Designing a minibinder against a DUF4188 domain-containing protein

The target, a DUF4188 domain-containing protein from Cytophagales (possibly one domain of it): MNTAKRVSAIKDKEFVVFLIGMRVNKWWKFGSIMQVGSAMGRMIKELYSKPESGFLGAESWFGRTTIMVQYWESFEKLDAYAKDRNQEHYPAWIDYYKKIKNSGEAIGIWHETYIQKPGTYESVYGNMPSFGLGKFIGTQDSTADYQTAKQRIAK

The starting design, a minibinder of 70 residues: DVRELMRFILRSLKENAKKTKNPEVREVLEEAIRDMEEVIRRYKDSDDEFMYLFLAFVYREELREFLRRN

Modelled complex:
Amino acid sequence: MNTAKRVSAIKDKEFVVFLIGMRVNKWWKFGSIMQVGSAMGRMIKELYSKPESGFLGAESWFGRTTIMVQYWESFEKLDAYAKDRNQEHYPAWIDYYKKIKNSGEAIGIWHETYIQKPGTYESVYGNMPSFGLGKFIGTQDSTADYQTAKQRIAK
Amino acid sequence: DVRELMRFILRSLKENAKKTKNPEVREVLEEAIRDMEEVIRRYKDSDDEFMYLFLAFVYREELREFLRRN
């Protein structure tokens, strides 16, 4: 069995980690759940179809509380997409939030935004496929000189 | 196919609504039935992956658990 390499995700520029999701509070409200599911699907298709948007990609996990981890080039681009005032119609992102708002108590919503600069984060991947931050910003070896989280962050 | 899953869930809801002797459980199932019937009508031409994933979650983790407990 070959020893897997350890790699770490590193980028010399700003990037943003945007966590977004929903909670199914009332499972029997199929109308609300399907509206949100459709809107989320459209949002992701739209983001991948617009390379100029600054969207780098996402990973998703579905459950009672769903989490989607989105990676963005910058906060400015994320903010611009979220507030797109130049479109003739609601972008899929705005449609997603509108449908959540219209769902009352059946659907909970949440998001968290983290702006990352060089030197503010660390990661390690062992025996992993292309995944998460490393998938979207790139990796390098994290061998003997970067054994601890503190050492990886200082880099 | 999301439509097949919708129809399957609808059949399960109806079957369990007939079986239950608990009026509170029946009321929840009847509301679910009405909602699912509207969903099937509204989304008859959809094949959206995210709709499927949410629907599959609801069936496996919420509906089945609800029926097991009641």

The site has a hydrophobic helical stretch, including target Phe30, Ile33, Met34 and Met40. One adjoining loop carries target Trp27, Trp28 and Lys29, and another carries target Phe62, Gly63 and Arg64. The binder's second helix lies along the tryptophan loop and target Phe30, while its third sets Phe50 and Phe54 against target Met40 and Phe62.

All structures and binding outcomes here are computed predictions, not measurements. Each trial mutates the running best, initially the starting design. Residues belong to the binder unless marked as the target's.

1. Mutating methionine 51 to phenylalanine and phenylalanine 66 to alanine leaves the predicted hold on the target about as it was. Phe51 keeps target Met34 but trades target Ser38 for target Phe30 and Ile33, and the binder shifts its position. Ala66 still touches target Trp27, so a ring may be dispensable there. Neither mutation is kept.

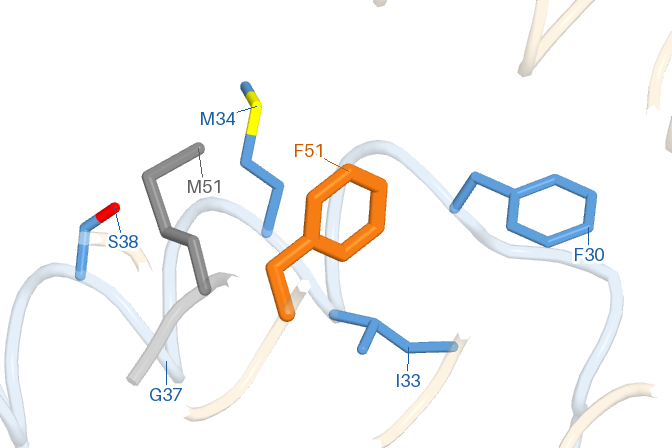
Methionine 51 to phenylalanine near target Phe30, Ile33 and Met34, with the old side chain gray, the new one orange and target residues blue. The close-ups each come from a single predicted structure, whose polar contacts are dashed; only those that persist from model to model count as bonds in the text.

2. The modeled complex suggests that phenylalanine 54 to tryptophan, with leucine 63 to tryptophan, loosens binding versus the running best. Trp54 gains target Val24, Val36 and Ile107 but loses target Met40, while Trp63 stays on target Trp27. The larger rings may fit less comfortably despite the wider reach, and both are dropped.

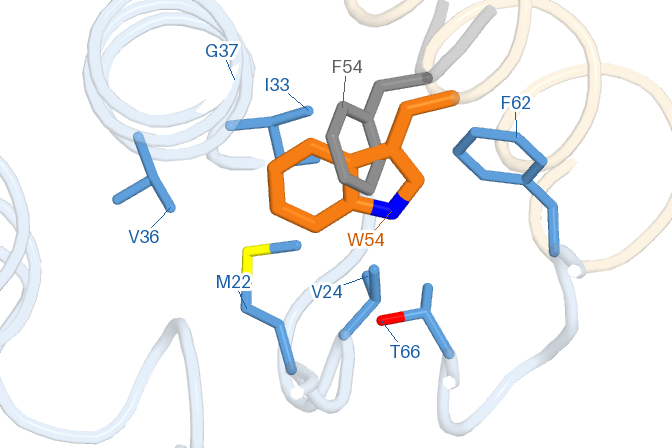
Phenylalanine 54 to tryptophan among target Met22, Val24, Ile33 and Phe62.

3. For aspartate 35 to serine and methionine 51 to leucine, the predicted effect is neutral. Ser35 preserves the hydrogen bond to the backbone of target Phe30 and adds one to that of target Gly31. Leu51 covers much the same surface as methionine. Each appears to do its predecessor's job, and the running best stands.

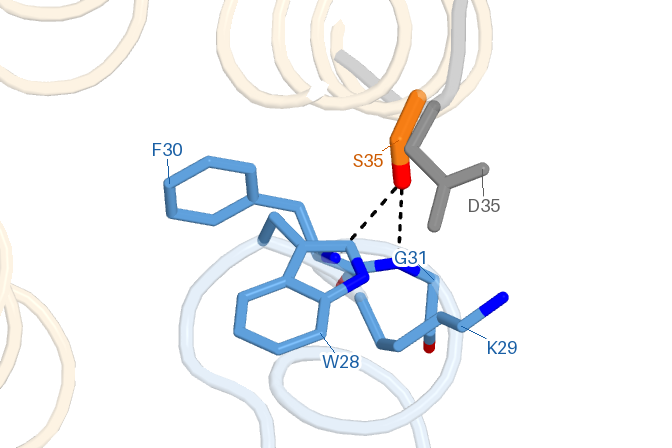
Aspartate 35 to serine beside target Lys29, Phe30 and Gly31.

4. Changing aspartate 48 to glutamate and leucine 63 to phenylalanine leaves the computed hold essentially unchanged. Asp48 only grazes the target, and Glu48 finds no lasting partner. Phe63 rests on target Trp27, as leucine does. Neither is carried forward.

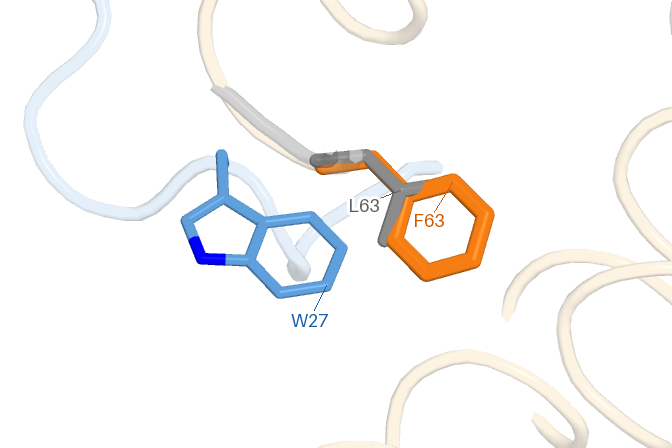
Leucine 63 to phenylalanine beside target Trp27.

5. The model suggests that valine 28 to methionine, with glutamate 31 to aspartate, does not appreciably change binding. Met28 keeps target Trp28 but loses target Trp27. The shorter Asp31 gives up a hydrogen bond to target Trp28 and a salt bridge to target Lys29, so those links seem dispensable. The running best stays.

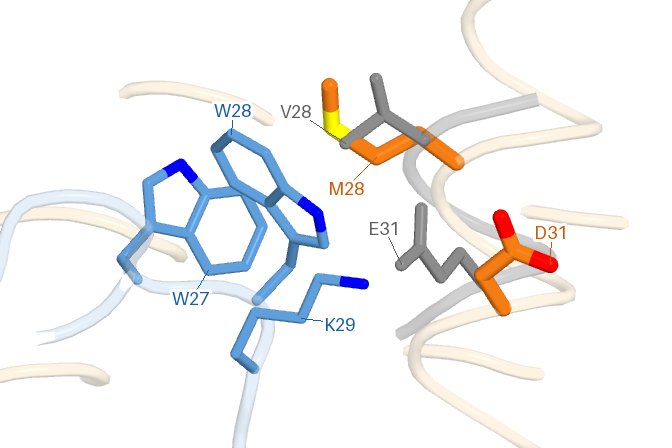
Valine 28 to methionine and glutamate 31 to aspartate near target Trp27, Trp28 and Lys29.

6. For leucine 13 to tyrosine and glutamate 62 to tryptophan, the predicted effect is strongly unfavorable. Trp62 still meets target Trp27 but cannot form glutamate's salt bridge with target Arg64, and Tyr13 makes no stable target contact. The binder shifts, and Val28 leaves target Trp27 and Trp28. Lost charge or added bulk could be responsible, and both mutations are discarded.

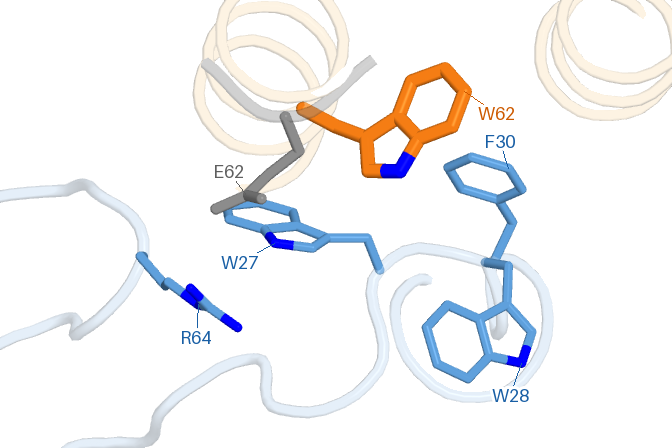
Glutamate 62 to tryptophan with target Trp27, Phe30 and Arg64.

7. Mutating methionine 36 to lysine and aspartate 48 to asparagine leaves the predicted hold looser. Asn48 reaches target Gly41, while Lys36 brings a charge beside hydrophobic target Phe30, which loses its contact with Val39 and its backbone hydrogen bond with Asp35. Disturbing this patch is a plausible cause. Neither mutation is kept.

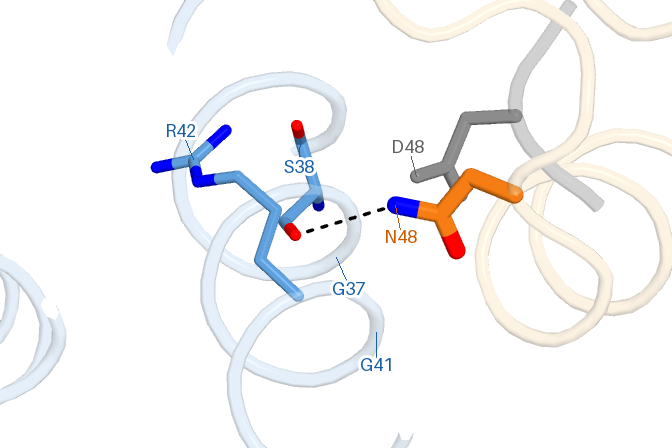
Aspartate 48 to asparagine near target Gly37, Ser38 and Gly41.

8. The modeled complex suggests that aspartate 35 to tyrosine, with tyrosine 43 to phenylalanine, loosens binding. Tyr35 hydrogen bonds to target Lys29 instead of the backbone of target Phe30, and Glu31 loses its salt bridge to that lysine. Phe43 keeps target Met34 and adds target Gln35. A ring at 35 may be poorly suited to engaging the backbone at the start of the target helix. The pair is dropped.

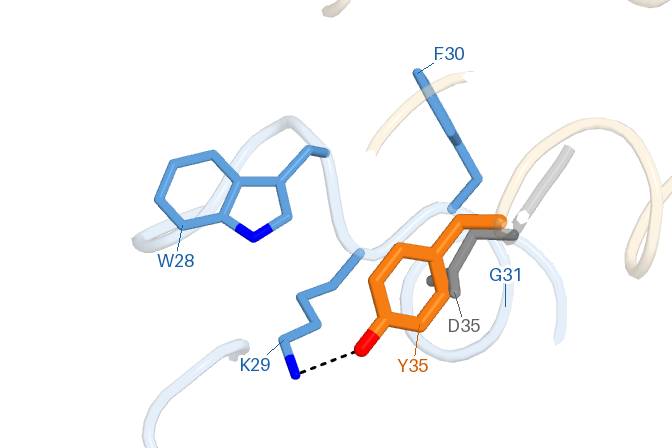
Aspartate 35 to tyrosine beside target Trp28, Lys29 and Phe30.

9. For aspartate 35 to glutamate and tyrosine 43 to glutamine, the computed effect is neutral. The longer Glu35 moves its hydrogen bond to the backbone of target Gly31 while still lying against target Lys29 and Phe30. Gln43 largely withdraws from target Met34, and Phe54 loses target Met40 and Thr66. The running best is unchanged.

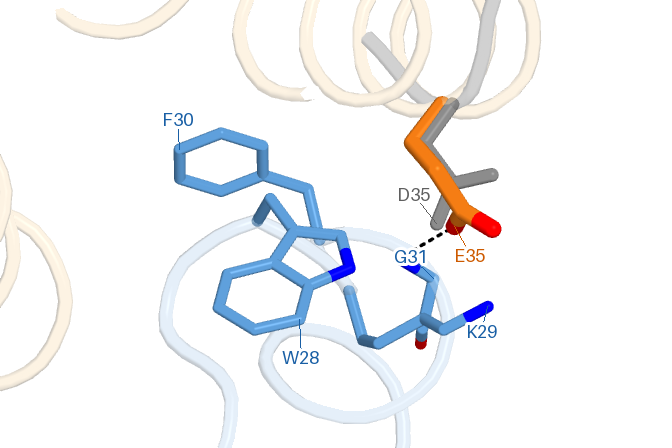
Aspartate 35 to glutamate beside target Lys29, Phe30 and Gly31.

10. Changing leucine 13 to phenylalanine and valine 28 to isoleucine leaves the predicted hold much looser. Phe13 presses on target Trp27 and Phe30, which leucine only brushes, and Ile28 keeps valine's partners. Ala32 loses target Phe30, and Phe54 loses the same contacts as in trial 9. Crowding is possible, but the contacts do not explain so large a drop. Both are discarded.

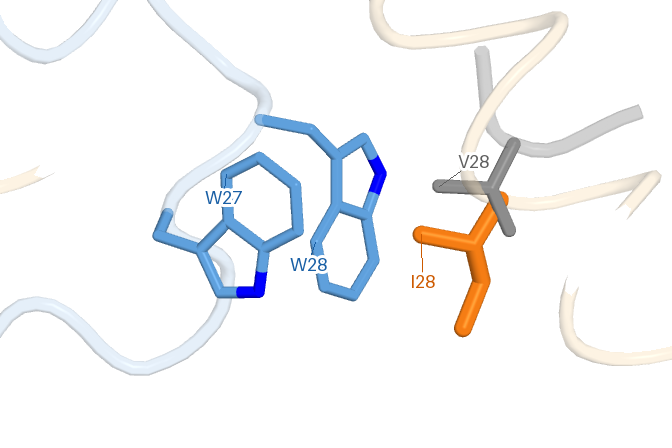
Valine 28 to isoleucine beside target Trp27 and Trp28.

11. The model suggests that arginine 42 to methionine, with phenylalanine 66 to tyrosine, makes little difference to binding. Either side chain at 42 only skims target Gln35, and Tyr66 keeps a ring against target Trp27. With the contacts unaltered, the running best stands.

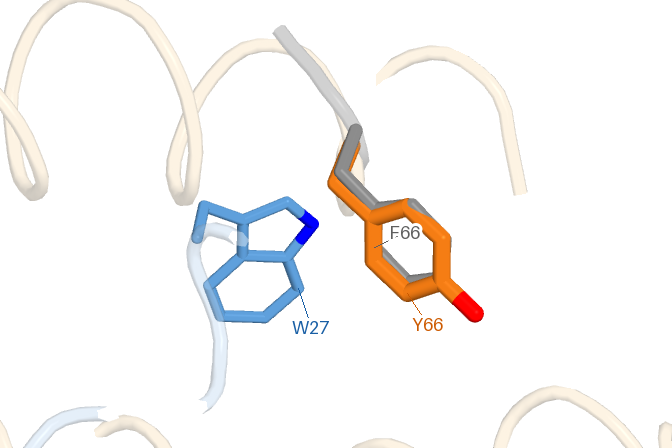
Phenylalanine 66 to tyrosine beside target Trp27.

12. For aspartate 35 to glutamate and leucine 53 to asparagine, the predicted effect is favorable. Glu35 again bonds to the backbone of target Gly31, and Asn53 stays against target Phe62. Leu13 gains target Trp27 and Met51 gains target Gly37, but both gains also occur in trial 9, so the contacts leave the benefit unexplained. Neither mutation can take sole credit, and both enter the new running best.

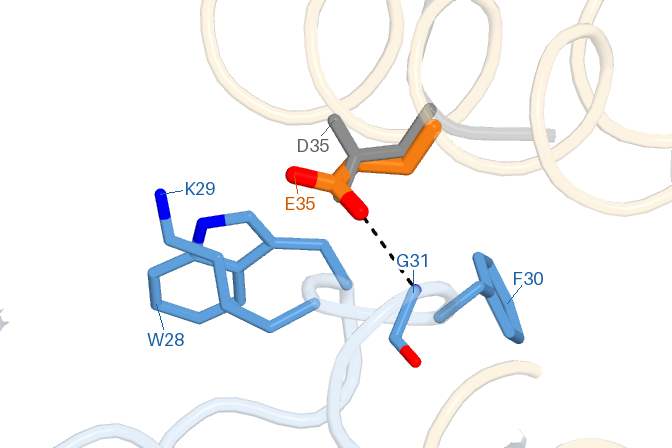
Aspartate 35 to glutamate with target Trp28, Lys29, Phe30 and Gly31.

13. Mutating glutamate 62 to leucine and phenylalanine 66 to leucine leaves the computed hold far looser than that of the new running best. Leu62 touches target Trp27 and Phe30 but forfeits the salt bridge to target Arg64, while Leu66 scarcely reaches target Trp27. Together with trial 6, this suggests that the acid at 62 matters. Neither mutation is kept.

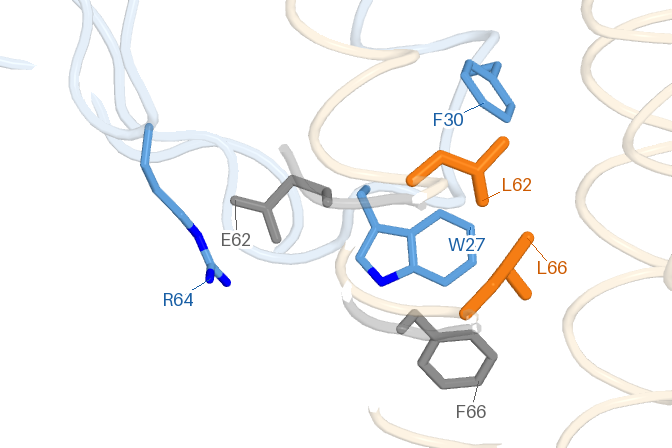
Glutamate 62 to leucine and phenylalanine 66 to leucine near target Trp27, Phe30 and Arg64.

14. The modeled complex suggests that alanine 32 to glycine, with phenylalanine 57 to alanine, tightens binding. Gly32 gives up most of alanine's contact with the target tryptophans, and Ala57 meets target Phe62 and Gly63 rather than target Gly63 and Arg64. Ile9 gains target Phe30, Asp48 forms a salt bridge with target Lys45, and Phe54 exchanges target Met40 and Thr66 for target Val24. Less bulk may let the helices settle better. Both mutations join the running best.

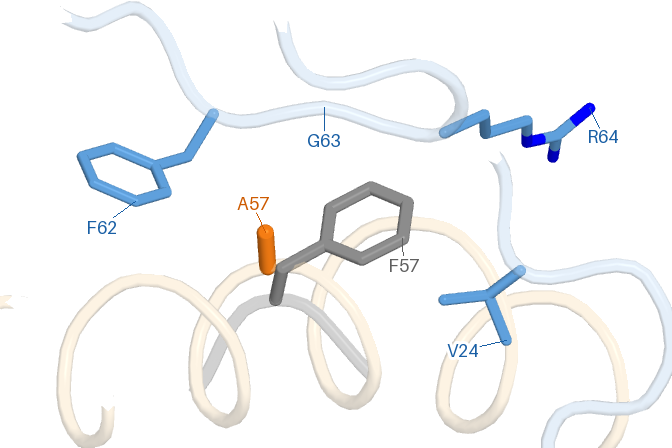
Phenylalanine 57 to alanine beside target Phe62, Gly63 and Arg64.

15. For phenylalanine 50 to tyrosine and phenylalanine 66 to leucine, the predicted effect is neutral. Tyr50 keeps the old ring's neighbors and adds target Met22, while Asp48 loses its salt bridge. Leu66 stays on target Trp27, and its tolerance here points toward position 62 as the problem in trial 13. Neither is adopted.

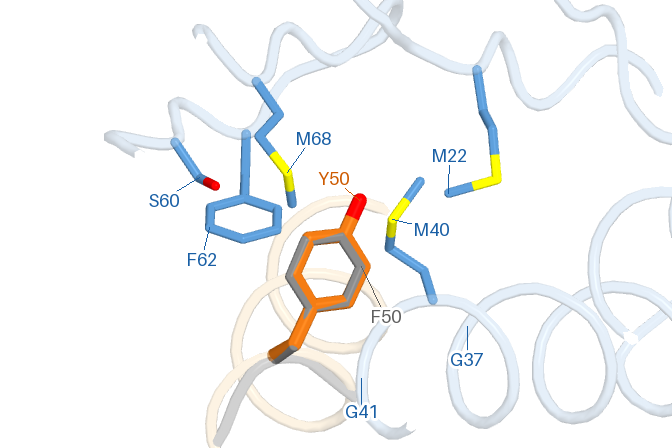
Phenylalanine 50 to tyrosine among target Met22, Met40, Phe62 and Met68.

16. Changing valine 2 to leucine and methionine 36 to phenylalanine leaves the modeled hold about the same. Position 2 remains at the fringe of target Met34. Phe36 stays on target Phe30, although Ile9 loses it. Compared with trial 7, this suggests that a hydrophobic group suits position 36 better than a charge. The running best stays.

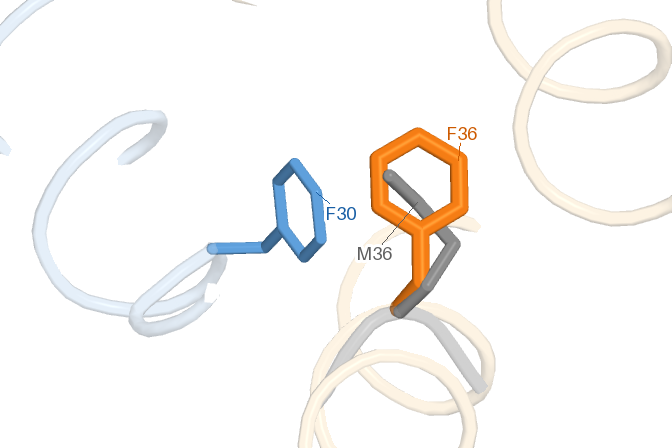
Methionine 36 to phenylalanine beside target Phe30.

17. The model suggests that tyrosine 43 to phenylalanine, with glutamate 61 to alanine, does not noticeably change binding. Ala61 loses target Gly63 but retains the hydrogen bond to target Arg64, which uses the binder's backbone. Phe43 again meets target Met34 and Gln35, making Tyr35 the likelier cause of the loss in trial 8. Neither is carried forward.

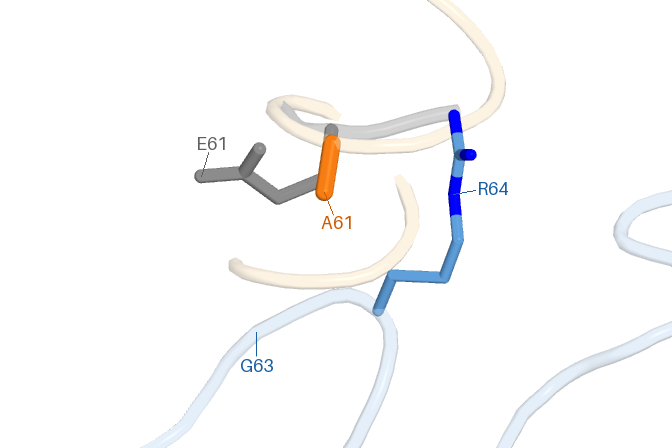
Glutamate 61 to alanine beside target Gly63 and Arg64.

18. For glutamate 31 to aspartate and aspartate 48 to threonine, the computed effect is neutral. Unlike in trial 5, Asp31 keeps the links to target Trp28 and Lys29. Uncharged Thr48 loses the salt bridge to target Lys45, perhaps offset by a new hydrogen bond from Asp45 to target Ser38. The running best stands.

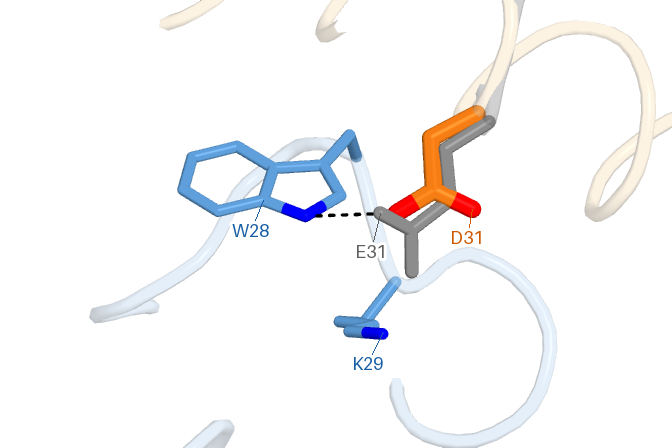
Glutamate 31 to aspartate beside target Trp28 and Lys29.

The overall best comes from trial 14 and is predicted to bind better than the start, with a confidently modeled interface. It carries alanine 32 to glycine, aspartate 35 to glutamate, leucine 53 to asparagine and phenylalanine 57 to alanine.

Its sequence: DVRELMRFILRSLKENAKKTKNPEVREVLEEGIREMEEVIRRYKDSDDEFMYNFLAAVYREELREFLRRN

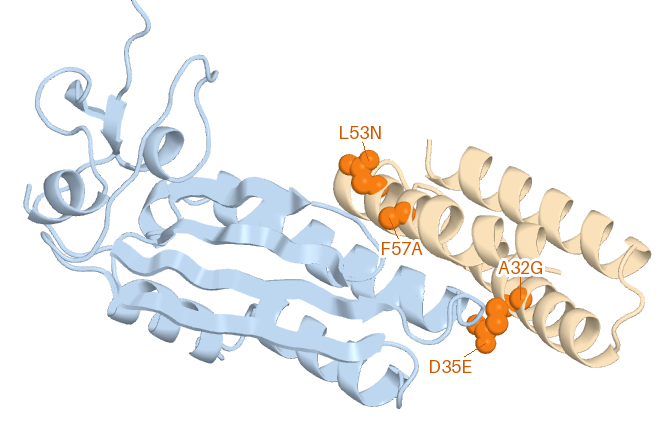
The whole final complex, with the target pale blue, the binder pale orange and side chains that differ from the start as orange spheres.

For this target, the predictions favor a hydrophobic face of moderate bulk. Phe50 and Phe54 lie between the target helix and target Phe62. Met36, Val39, Met51 and Leu55 cover the patch around target Phe30 and Met34, while Leu13, Val28, Val58 and Leu63 meet target Trp27. Around that face, the predictions favor glutamate at 62, facing target Arg64, and a polar side chain at 35 that can hydrogen bond to the backbone of target Phe30 or Gly31. Glu35 with Asn53 is favored as a pair, as are small residues at 32 and 57. Positions 31, 51 and 66 appear tolerant.

The predictions disfavor combinations that remove the acid at 62, place a ring at 13 or 35, put lysine at 36, or bring tryptophans to 54 and 63. Because every trial changes a pair of residues, these preferences at single positions remain inferences.